# Reading an antibody interface with a lasso peptide B2 protein

A leucine sits in a surface loop of the lasso peptide biosynthesis B2 protein from Paenibacillus, a hydrophobic side chain just after a lysine and an arginine. This protein is the target, and the binder is an antibody Fv.

Target sequence: MTLEMPPEIFVMQKGTPMLQLIYALFLLREKKMNEVIEYSLKHKRLNPNLKKFINVTKKMLSVSNNSLINRHLELGCLKRSQILFYLACRYGVCVTLKVGFWHYYDSHNRKVLSGHAWVELDGEPYFESQSIKKYKVSFEAKN

Starting Fv: VH: QVQLQQSGAELVRPGTSVKVSCKASGYTSYSNNMEWIKQRPGQGLEWIGVISTYNDYTNYNEKFRVKATLTADKSSSTAYMQLSSLTSDDSAVYFCARIREGYWGQGTLVTVSA VL: DIVMTQAAPSVPVTPGESVSISCRSSKSLQVGKYGKLLFWFLQRPGQSPQVLIYRTTDRESGVPDRFSGSGSGTAFTLRISRVEAEDVGVYYCMQYLEQPYTFGSGTRLEIK

This is the structural model for those sequences.
């Protein structure tokens, strides 16, 4: 049995918000950060639709809580930021993808480096439950 | 810092075409949107349209969809706007801009005179 | 198209005093807590527009803190305290929510 993914254009024009999110998850699952950025910018739409972007990305909570989807995809901050950047490009919404690092010393006085990736919309962290102020930004991409 | 340098002033006759250039220089990680704005003498600002210099996709203010054609040359980091079938109403200063980032070109005066 | 209205074509001011410039949009520029995409520009004579305020309240780098933006929904204000001679020019608001992006008609600041 073969599964055929719908054409990207059809999914983004006619698909439900959940289908669009799931399509993006599968499309980007094997891509590295630079490949996601290049692909997303290559297919960027110019006419923004902020309402649709917000509606589609709201489904991220539903995907995060769905054990079937999580078994097939690892949804860390890096992949989440990549998917948000891709969808922002598809809806013409201006965002900045950022990657940052912060260090601390553990109970054994060893230096531990903690990384995080996120997307900013209107200068505010988008879809983040924790403060990002502690991270020193080492990489950013604007669409 | 990004700098936007536009081509020089144009004096042209009605019914002809003109092509204005806008060269971007300075550091940028990725190619982004270039937008074009019209300002007639002593008057306000009108947004003409946008081109992505990454994929050459365009979107136009419907008012200018027939009048203006936006193109880009990624290898030279230069965006172009061609204005066709010129009339006196097209006499204006035309700006290129990366509005989101706050960069504006110096403007190009186009004067359409019989 | 979203119509941006600046009702006052000019505002006279005495140096050192404060002034407010108003701008209204025909449609809310806000989607939930996002989409406060309202810019203020200053165009001095013979110059390109210069960004003063983006996202309704955020000052562009290098812009003095005597410039402040406020507002939400459909009503927006640029306040200039302690006006200086260098502040002379035309002030435009612009919405960056929906294409075509549209500007107000401008408000000229005049020193009396």
């Amino acid at each position: 049995m073969t599964l055929e993914m719908p054409p990207e254009i059809f999914v983004m024009q006619k698909g439900t918000p959940m289908l669009q999110l799931i399509y993006a998850l599968f499309l980007l699952r094997e891509k590295k950060m630079n490949e996601v950025i290049e692909y997303s910018l290559k297919h960027k739409r110019l006419n923004p639709n902020l309402k649709k972007f917000i509606n589609v990305t709201k489904k991220m909570l539903s995907v995060s809580n769905n054990s079937l989807i999580n078994r097939h995809l690892e949804l860390g901050c890096l992949k989440r930021s990549q998917i948000l950047f891709y969808l922002a490009c598809r809806y013409g919404v201006c965002v900045t993808l950022k990657v940052g690092f912060w260090h601390y010393y553990d109970s054994h006085n060893r230096k531990v480096l903690s990384g995080h990736a996120w997307v900013e919309l209107d200068g505010e962290p988008y879809f983040e439950s924790q403060s990002i102020k502690k991270y020193k930004v080492s990489f950013e991409a604007k669409n | 810092q990004v700098q936007l340098q536009q081509s020089g002033a144009e004096l042209v006759r009605p019914g002809t075409s003109v092509k204005v250039s806008c060269k971007a220089s300075g550091y940028t990680s990725y190619s982004n949107n270039m937008e074009w704005i019209k300002q007639r003498p002593g008057q306000g600002l009108e947004w003409i349209g946008v081109i992505s210099t990454y994929n050459d996709y365009t979107n136009y203010n419907e008012k200018f969809r027939v009048k203006a054609t936006l193109t880009a040359d990624k290898s030279s980091s230069t965006a172009y706007m061609q204005l066709s079938s010129l009339t006196s109403d097209d006499s204006a200063v035309y700006f290129c801009a990366r509005i989101r980032e706050g960069y504006w070109g110096q403007g190009t005066l186009v004067t359409v005179s019989a | 198209d979203i119509v941006m209205t600046q009702a006052a074509p000019s505002v006279p001011v005495t140096p050192g005093e404060s002034v407010s410039i108003s701008c209204r949009s025909s449609k809310s520029l806000q989607v939930g807590k996002y989409g406060k995409l309202l810019f203020w520009f200053l165009q001095r004579p013979g110059q390109s527009p210069q960004v003063l305020i983006y996202r309704t309240t955020d000052r562009e780098s290098g812009v003095p803190d005597r410039f402040s933006g406020s507002g939400s929904g459909t009503a927006f204000t640029l306040r200039i305290s302690r006006v200086e001679a260098e502040d002379v020019g035309v002030y435009y608001c612009m919405q960056y929510l929906e294409q075509p992006y549209t500007f107000g008609s401008g408000t000229r600041l005049e020193i009396k």

Every structure and every effect on binding here comes from computation, not experiment. Binder residues are marked HC (heavy chain) or LC (light chain), and unmarked residues belong to the target. Numbering is sequential along each chain. Each design is built on and compared with the incumbent, the best so far.

## Design 1

How does predicted affinity change with LC p.Arg55Leu?

It falls sharply. LC Arg55, in CDR-L2, rests against the target's Asp122 and hydrogen-bonds to its backbone. With leucine, the complex cannot be placed reliably, plausibly because a short nonpolar side chain cannot supply that bond.

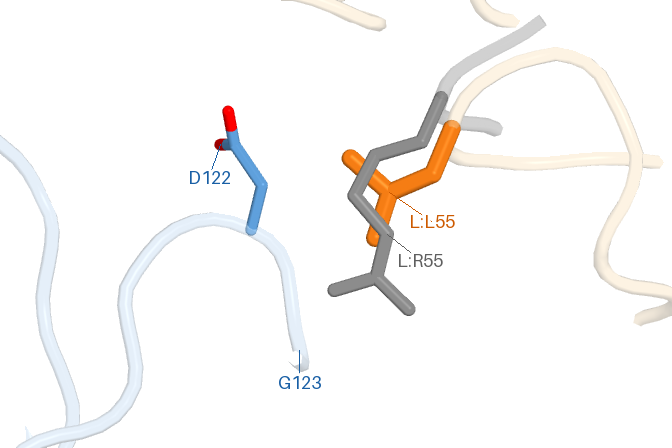
LC p.Arg55Leu, with the old side chain gray, the new one orange, and target Asp122 and Gly123 blue. Here and below, any dashes link polar atoms that lie close in one sampled model; the text goes by what most predictions agree on, which may be fewer bonds.

## Design 2

What happens to modelled binding with LC p.Gln99Asn?

It improves, making this the incumbent. The shorter CDR-L3 amide keeps the hydrogen bond to the Leu46 backbone and the packing against Asn47 and Pro48. LC Leu97 gains contact with Leu50, while HC Tyr30 and HC Tyr54 lose some packing, so the benefit may reflect a shift in seating.

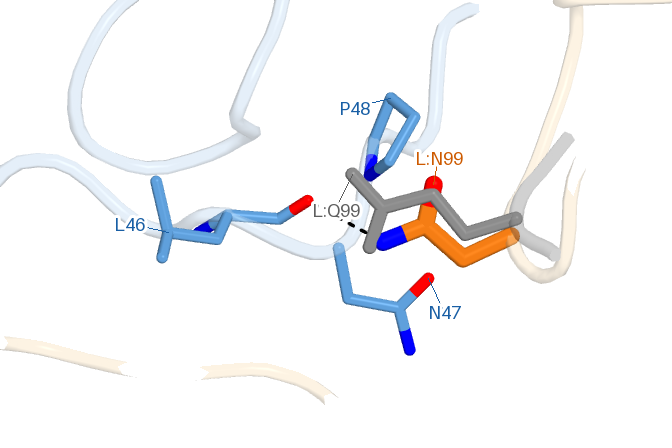
LC p.Gln99Asn beside target Leu46, Asn47 and Pro48.

## Design 3

Would HC p.Tyr57Arg + HC p.Asn59Thr be expected to make binding worse or better?

Neither, so the incumbent stays. In CDR-H2, arginine gives up tyrosine's packing on His43 and Leu46 and brings a like charge near Arg45. HC position 59 still only grazes the target. A new hydrogen bond from HC Asn33 to Lys44 and restored HC Tyr30 packing may compensate.

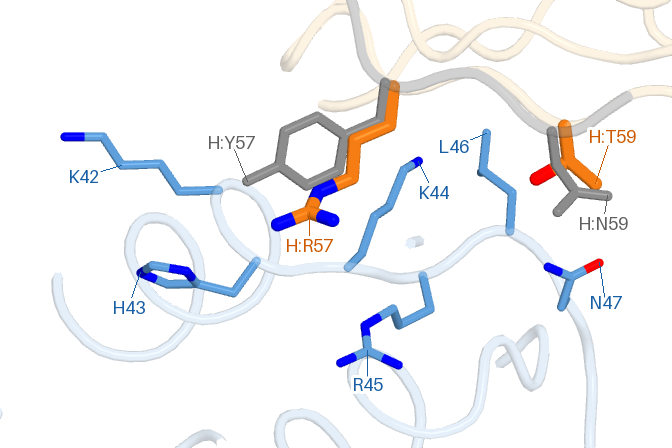
HC p.Tyr57Arg + HC p.Asn59Thr along target Lys42 to Asn47.

## Design 4

Would HC p.Tyr54Phe + HC p.Tyr57Arg be a predicted gain or loss for binding?

Neither one. Phenylalanine in CDR-H2 lies against Leu41 and Lys42 as tyrosine does, suggesting that the hydroxyl is dispensable. HC Arg57 again approaches Arg45, perhaps offset by added packing from HC Tyr30 and HC Asn55.

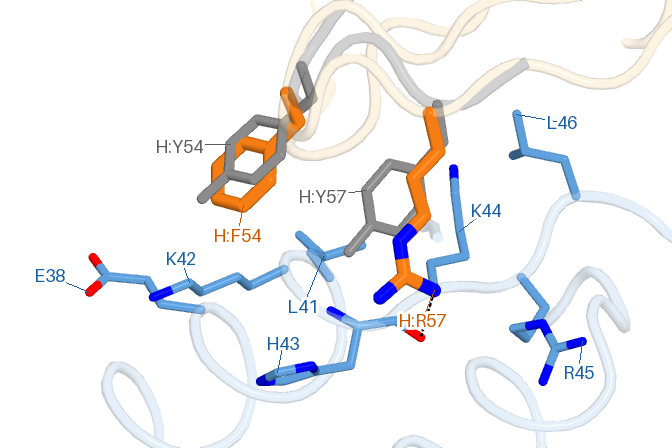
HC p.Tyr54Phe + HC p.Tyr57Arg near target Leu41, Lys42, Arg45 and Leu46.

## Design 5

Does HC p.Asn59Thr alone do anything to computed binding?

Yes, it weakens it. Threonine settles against Leu46, which asparagine only brushes, and HC Asn33 bonds to Lys44, but HC Tyr57 loses its Leu46 contact. Designs 3 and 4 lose that contact without a net cost, so the contacts do not fully explain the decline.

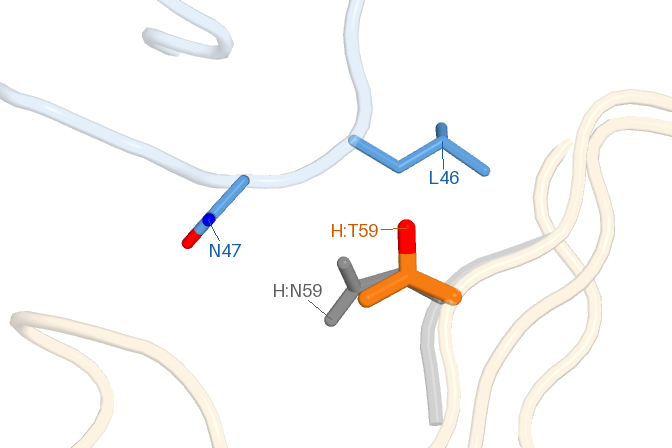
HC p.Asn59Thr beside target Leu46 and Asn47.

## Design 6

How does predicted affinity respond to HC p.Arg100Pro + LC p.Arg55Glu?

It drops steeply, and no dependable binding geometry emerges. In the incumbent, HC Arg100 in CDR-H3 touches Cys94 and LC Arg55 bonds to Asp122. Proline could distort its loop and glutamate could repel Asp122, but their effects cannot be separated.

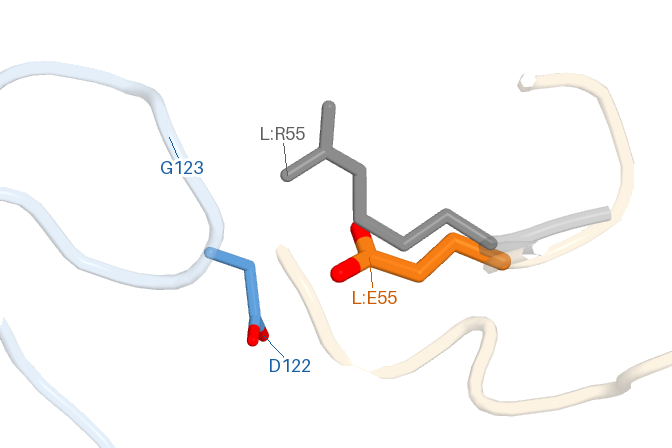
LC p.Arg55Glu, laid onto the earlier design's pose, near target Asp122 and Gly123.

## Design 7

What happens to modelled binding if we go with HC p.Val50Asp?

It gets much weaker. HC Val50 in CDR-H2 sits against Leu46, and the aspartate design has no trustworthy placement. Burying a charge against leucine is the likely penalty.

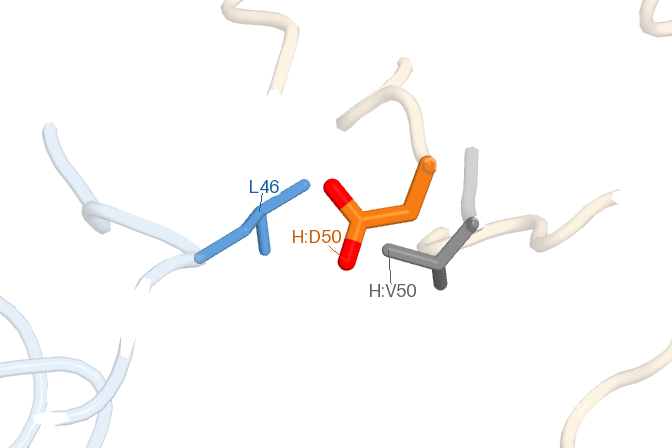
HC p.Val50Asp beside target Leu46.

## Design 8

Would HC p.Ser52Asp + HC p.Tyr57Arg + HC p.Asn59Thr make predicted binding worse or better?

Better, and all three mutations enter the incumbent. HC Asp52 in CDR-H2 keeps serine's Leu46 contact and adds a salt bridge to Lys44, which also gains hydrogen bonds from HC Asn33 and HC Asn55. HC Arg57 lies against Arg45 despite their like charges, and HC Thr59 hardly reaches Leu46. Only the aspartate distinguishes this from the neutral design 3, so its charge pairing probably supplies the gain in this setting.

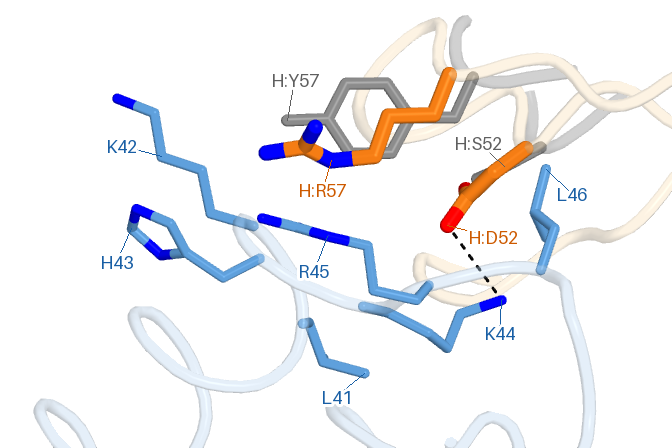
HC p.Ser52Asp + HC p.Tyr57Arg near target Lys44, Arg45 and Leu46.

## Design 9

Is LC p.Tyr34Trp + LC p.Leu97Phe a gain or a loss for computed binding?

A gain, and both mutations carry forward. The larger CDR-L1 ring retains contact with Ile54, Leu121 and Tyr126 and extends to Asp122 and Glu124. In CDR-L3, phenylalanine only skims Pro48 and Leu50, loosening leucine's contact with the latter, while LC Tyr101 now meets Pro48. Tryptophan's wider coverage is a plausible cause, though neither mutation is tested alone.

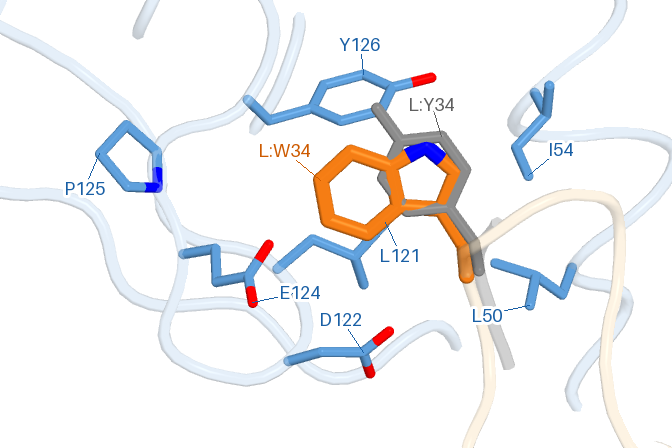
LC p.Tyr34Trp among target Ile54, Leu121, Asp122, Glu124 and Tyr126.

## Design 10

Does HC p.Tyr30Asp + LC p.Trp34Tyr + LC p.Phe97Trp affect predicted binding at all?

Yes, it weakens it greatly, leaving the bound arrangement uncertain. The mutations remove a CDR-H1 ring from Lys142, shrink the ring facing Leu121 and Tyr126, and add bulk near Pro48 and Leu50. Any of them could contribute.

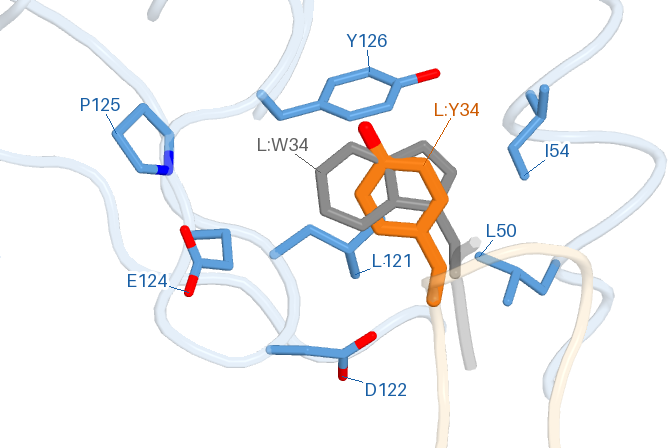
LC p.Trp34Tyr among target Ile54, Leu121 and Tyr126.

## Design 11

What change in predicted affinity follows LC p.Lys33Arg?

It holds steady, and the incumbent stays. Lysine in CDR-L1 scarcely reaches Asp122 and Glu124, whereas arginine forms a salt bridge with Glu124. The cost of stripping water from the charges may cancel the benefit.

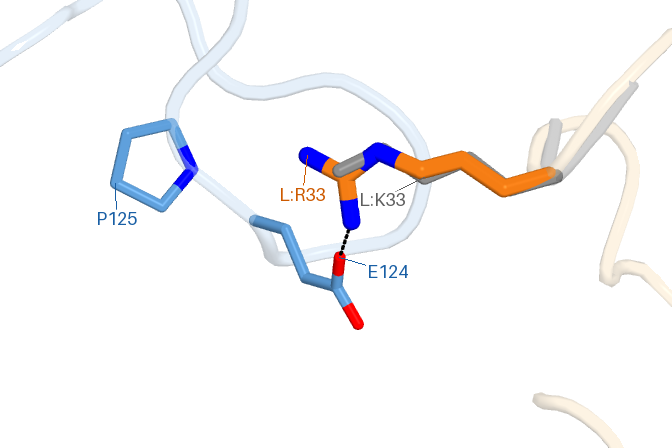
LC p.Lys33Arg near target Glu124 and Pro125.

## Design 12

What happens to computed binding with HC p.Tyr54Asn + HC p.Arg57Glu?

It gets weaker. Asparagine loses the ring's packing on Leu41 and Lys42, and neighbouring HC Asn55 loses backbone hydrogen bonds to Leu41 and Lys44. Glutamate removes the like charge near Arg45 but forms no salt bridge. The lost contacts seem to outweigh any electrostatic relief.

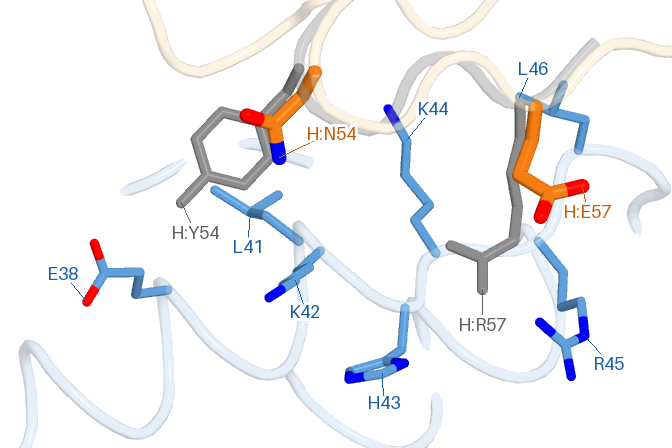
HC p.Tyr54Asn + HC p.Arg57Glu near target Leu41, Lys42 and Arg45.

## Design 13

Would LC p.Arg55Gly + LC p.Tyr101Asn leave modelled binding worse or better?

Worse. Glycine gives up the hold on Asp122, and asparagine in CDR-L3 gives up the ring's packing against Pro48. Neither makes a lasting target contact, and either loss could matter.

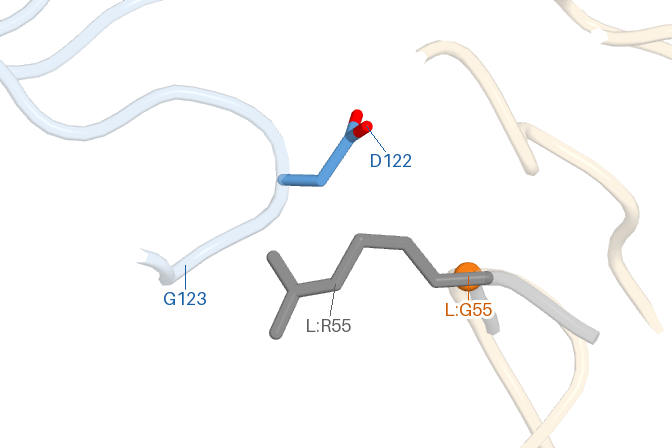
LC p.Arg55Gly near target Asp122 and Gly123.

## Design 14

Would HC p.Ser31Asn + HC p.Thr59Asn be a gain or a loss in predicted affinity?

Neither one. Both positions start with marginal contacts. HC Asn31 in CDR-H1 then meets Lys142 and Asn143, with a backbone hydrogen bond to the former, while HC Asn59 rests on Leu46 and HC Tyr30 gains packing. The contacts do not explain why no benefit follows.

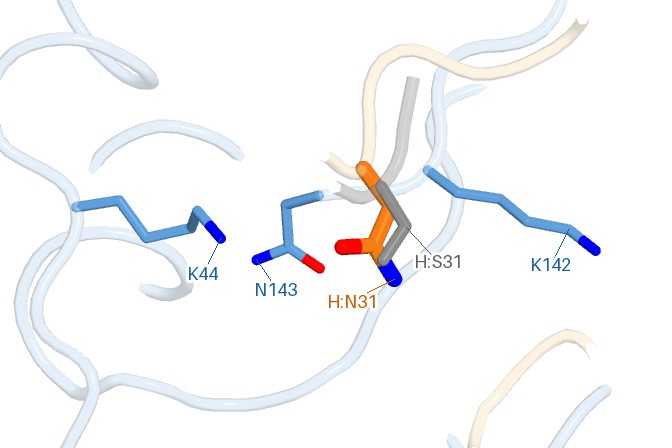
HC p.Ser31Asn near target Lys44, Lys142 and Asn143.

## Design 15

Does HC p.Ser31His + LC p.Asn99Ser do anything to expected binding?

Not really; it is neutral. Histidine only brushes Lys142 and Asn143, as its predecessor does. LC Ser99 keeps a hydrogen bond to Asn47 but loses the packing there and the bond to the Leu46 backbone. Added packing by HC Tyr30 and HC Thr59 may balance this.

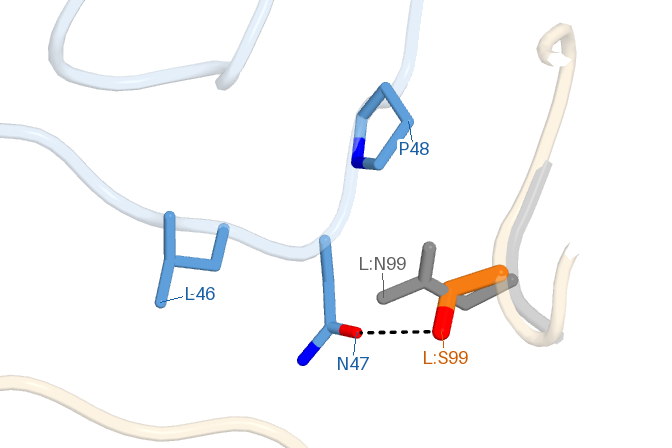
LC p.Asn99Ser beside target Leu46, Asn47 and Pro48.

## Design 16

How does predicted affinity change with LC p.Phe97Trp?

It falls. Tryptophan presses on Leu50, which phenylalanine only skims, but LC Val31 loses contact with Leu50 and LC Tyr101 with Pro48. The larger ring appears to displace its neighbours.

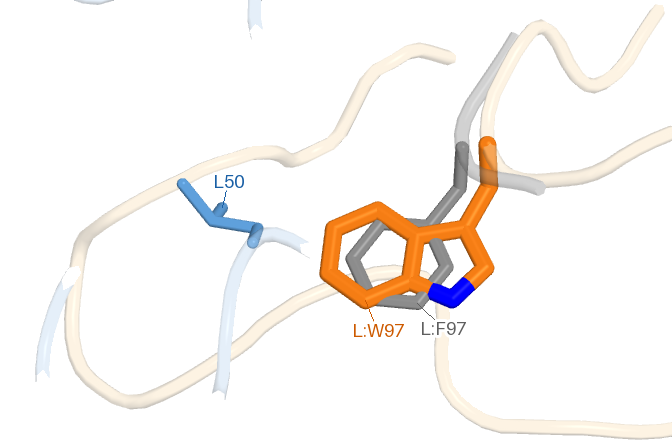
LC p.Phe97Trp beside target Leu50.

## What the target wants

Design 9 is the overall best, with far better predicted binding than the start. It carries HC p.Ser52Asp + HC p.Tyr57Arg + HC p.Asn59Thr + LC p.Tyr34Trp + LC p.Leu97Phe + LC p.Gln99Asn.

Final Fv: VH: QVQLQQSGAELVRPGTSVKVSCKASGYTSYSNNMEWIKQRPGQGLEWIGVIDTYNDRTTYNEKFRVKATLTADKSSSTAYMQLSSLTSDDSAVYFCARIREGYWGQGTLVTVSA VL: DIVMTQAAPSVPVTPGESVSISCRSSKSLQVGKWGKLLFWFLQRPGQSPQVLIYRTTDRESGVPDRFSGSGSGTAFTLRISRVEAEDVGVYYCMQYFENPYTFGSGTRLEIK

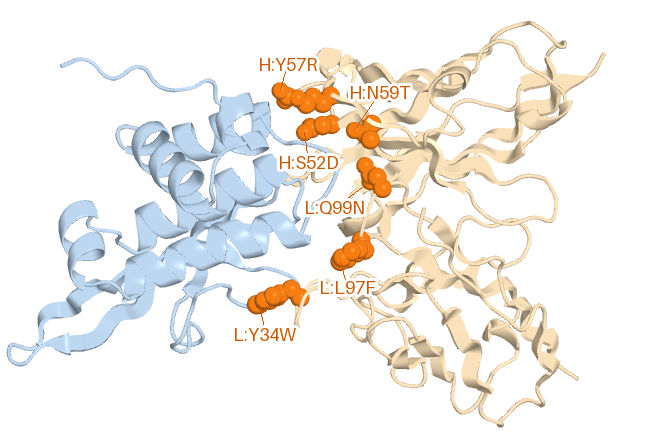
The final complex, with the target pale blue, the binder pale orange, and side chains that differ from the start as orange spheres.

Around the target's Leu46 loop, the predictions favor nonpolar valine at HC 50, an acid at HC 52 to pair with Lys44, and a short amide at LC 99. An aromatic ring at HC 54 appears useful against Leu41 and Lys42, beside the backbone bonds of HC Asn55. Elsewhere they favor arginine at LC 55 against Asp122 and, on evidence from combined mutations, a broad ring at LC 34 and tyrosine at LC 101.

They disfavor an acid at HC 50, replacement of LC Arg55, tryptophan at LC 97, and threonine at HC 59 while HC 57 is still tyrosine. Extra contacts from HC 31 or LC 33 bring no clear predicted gain.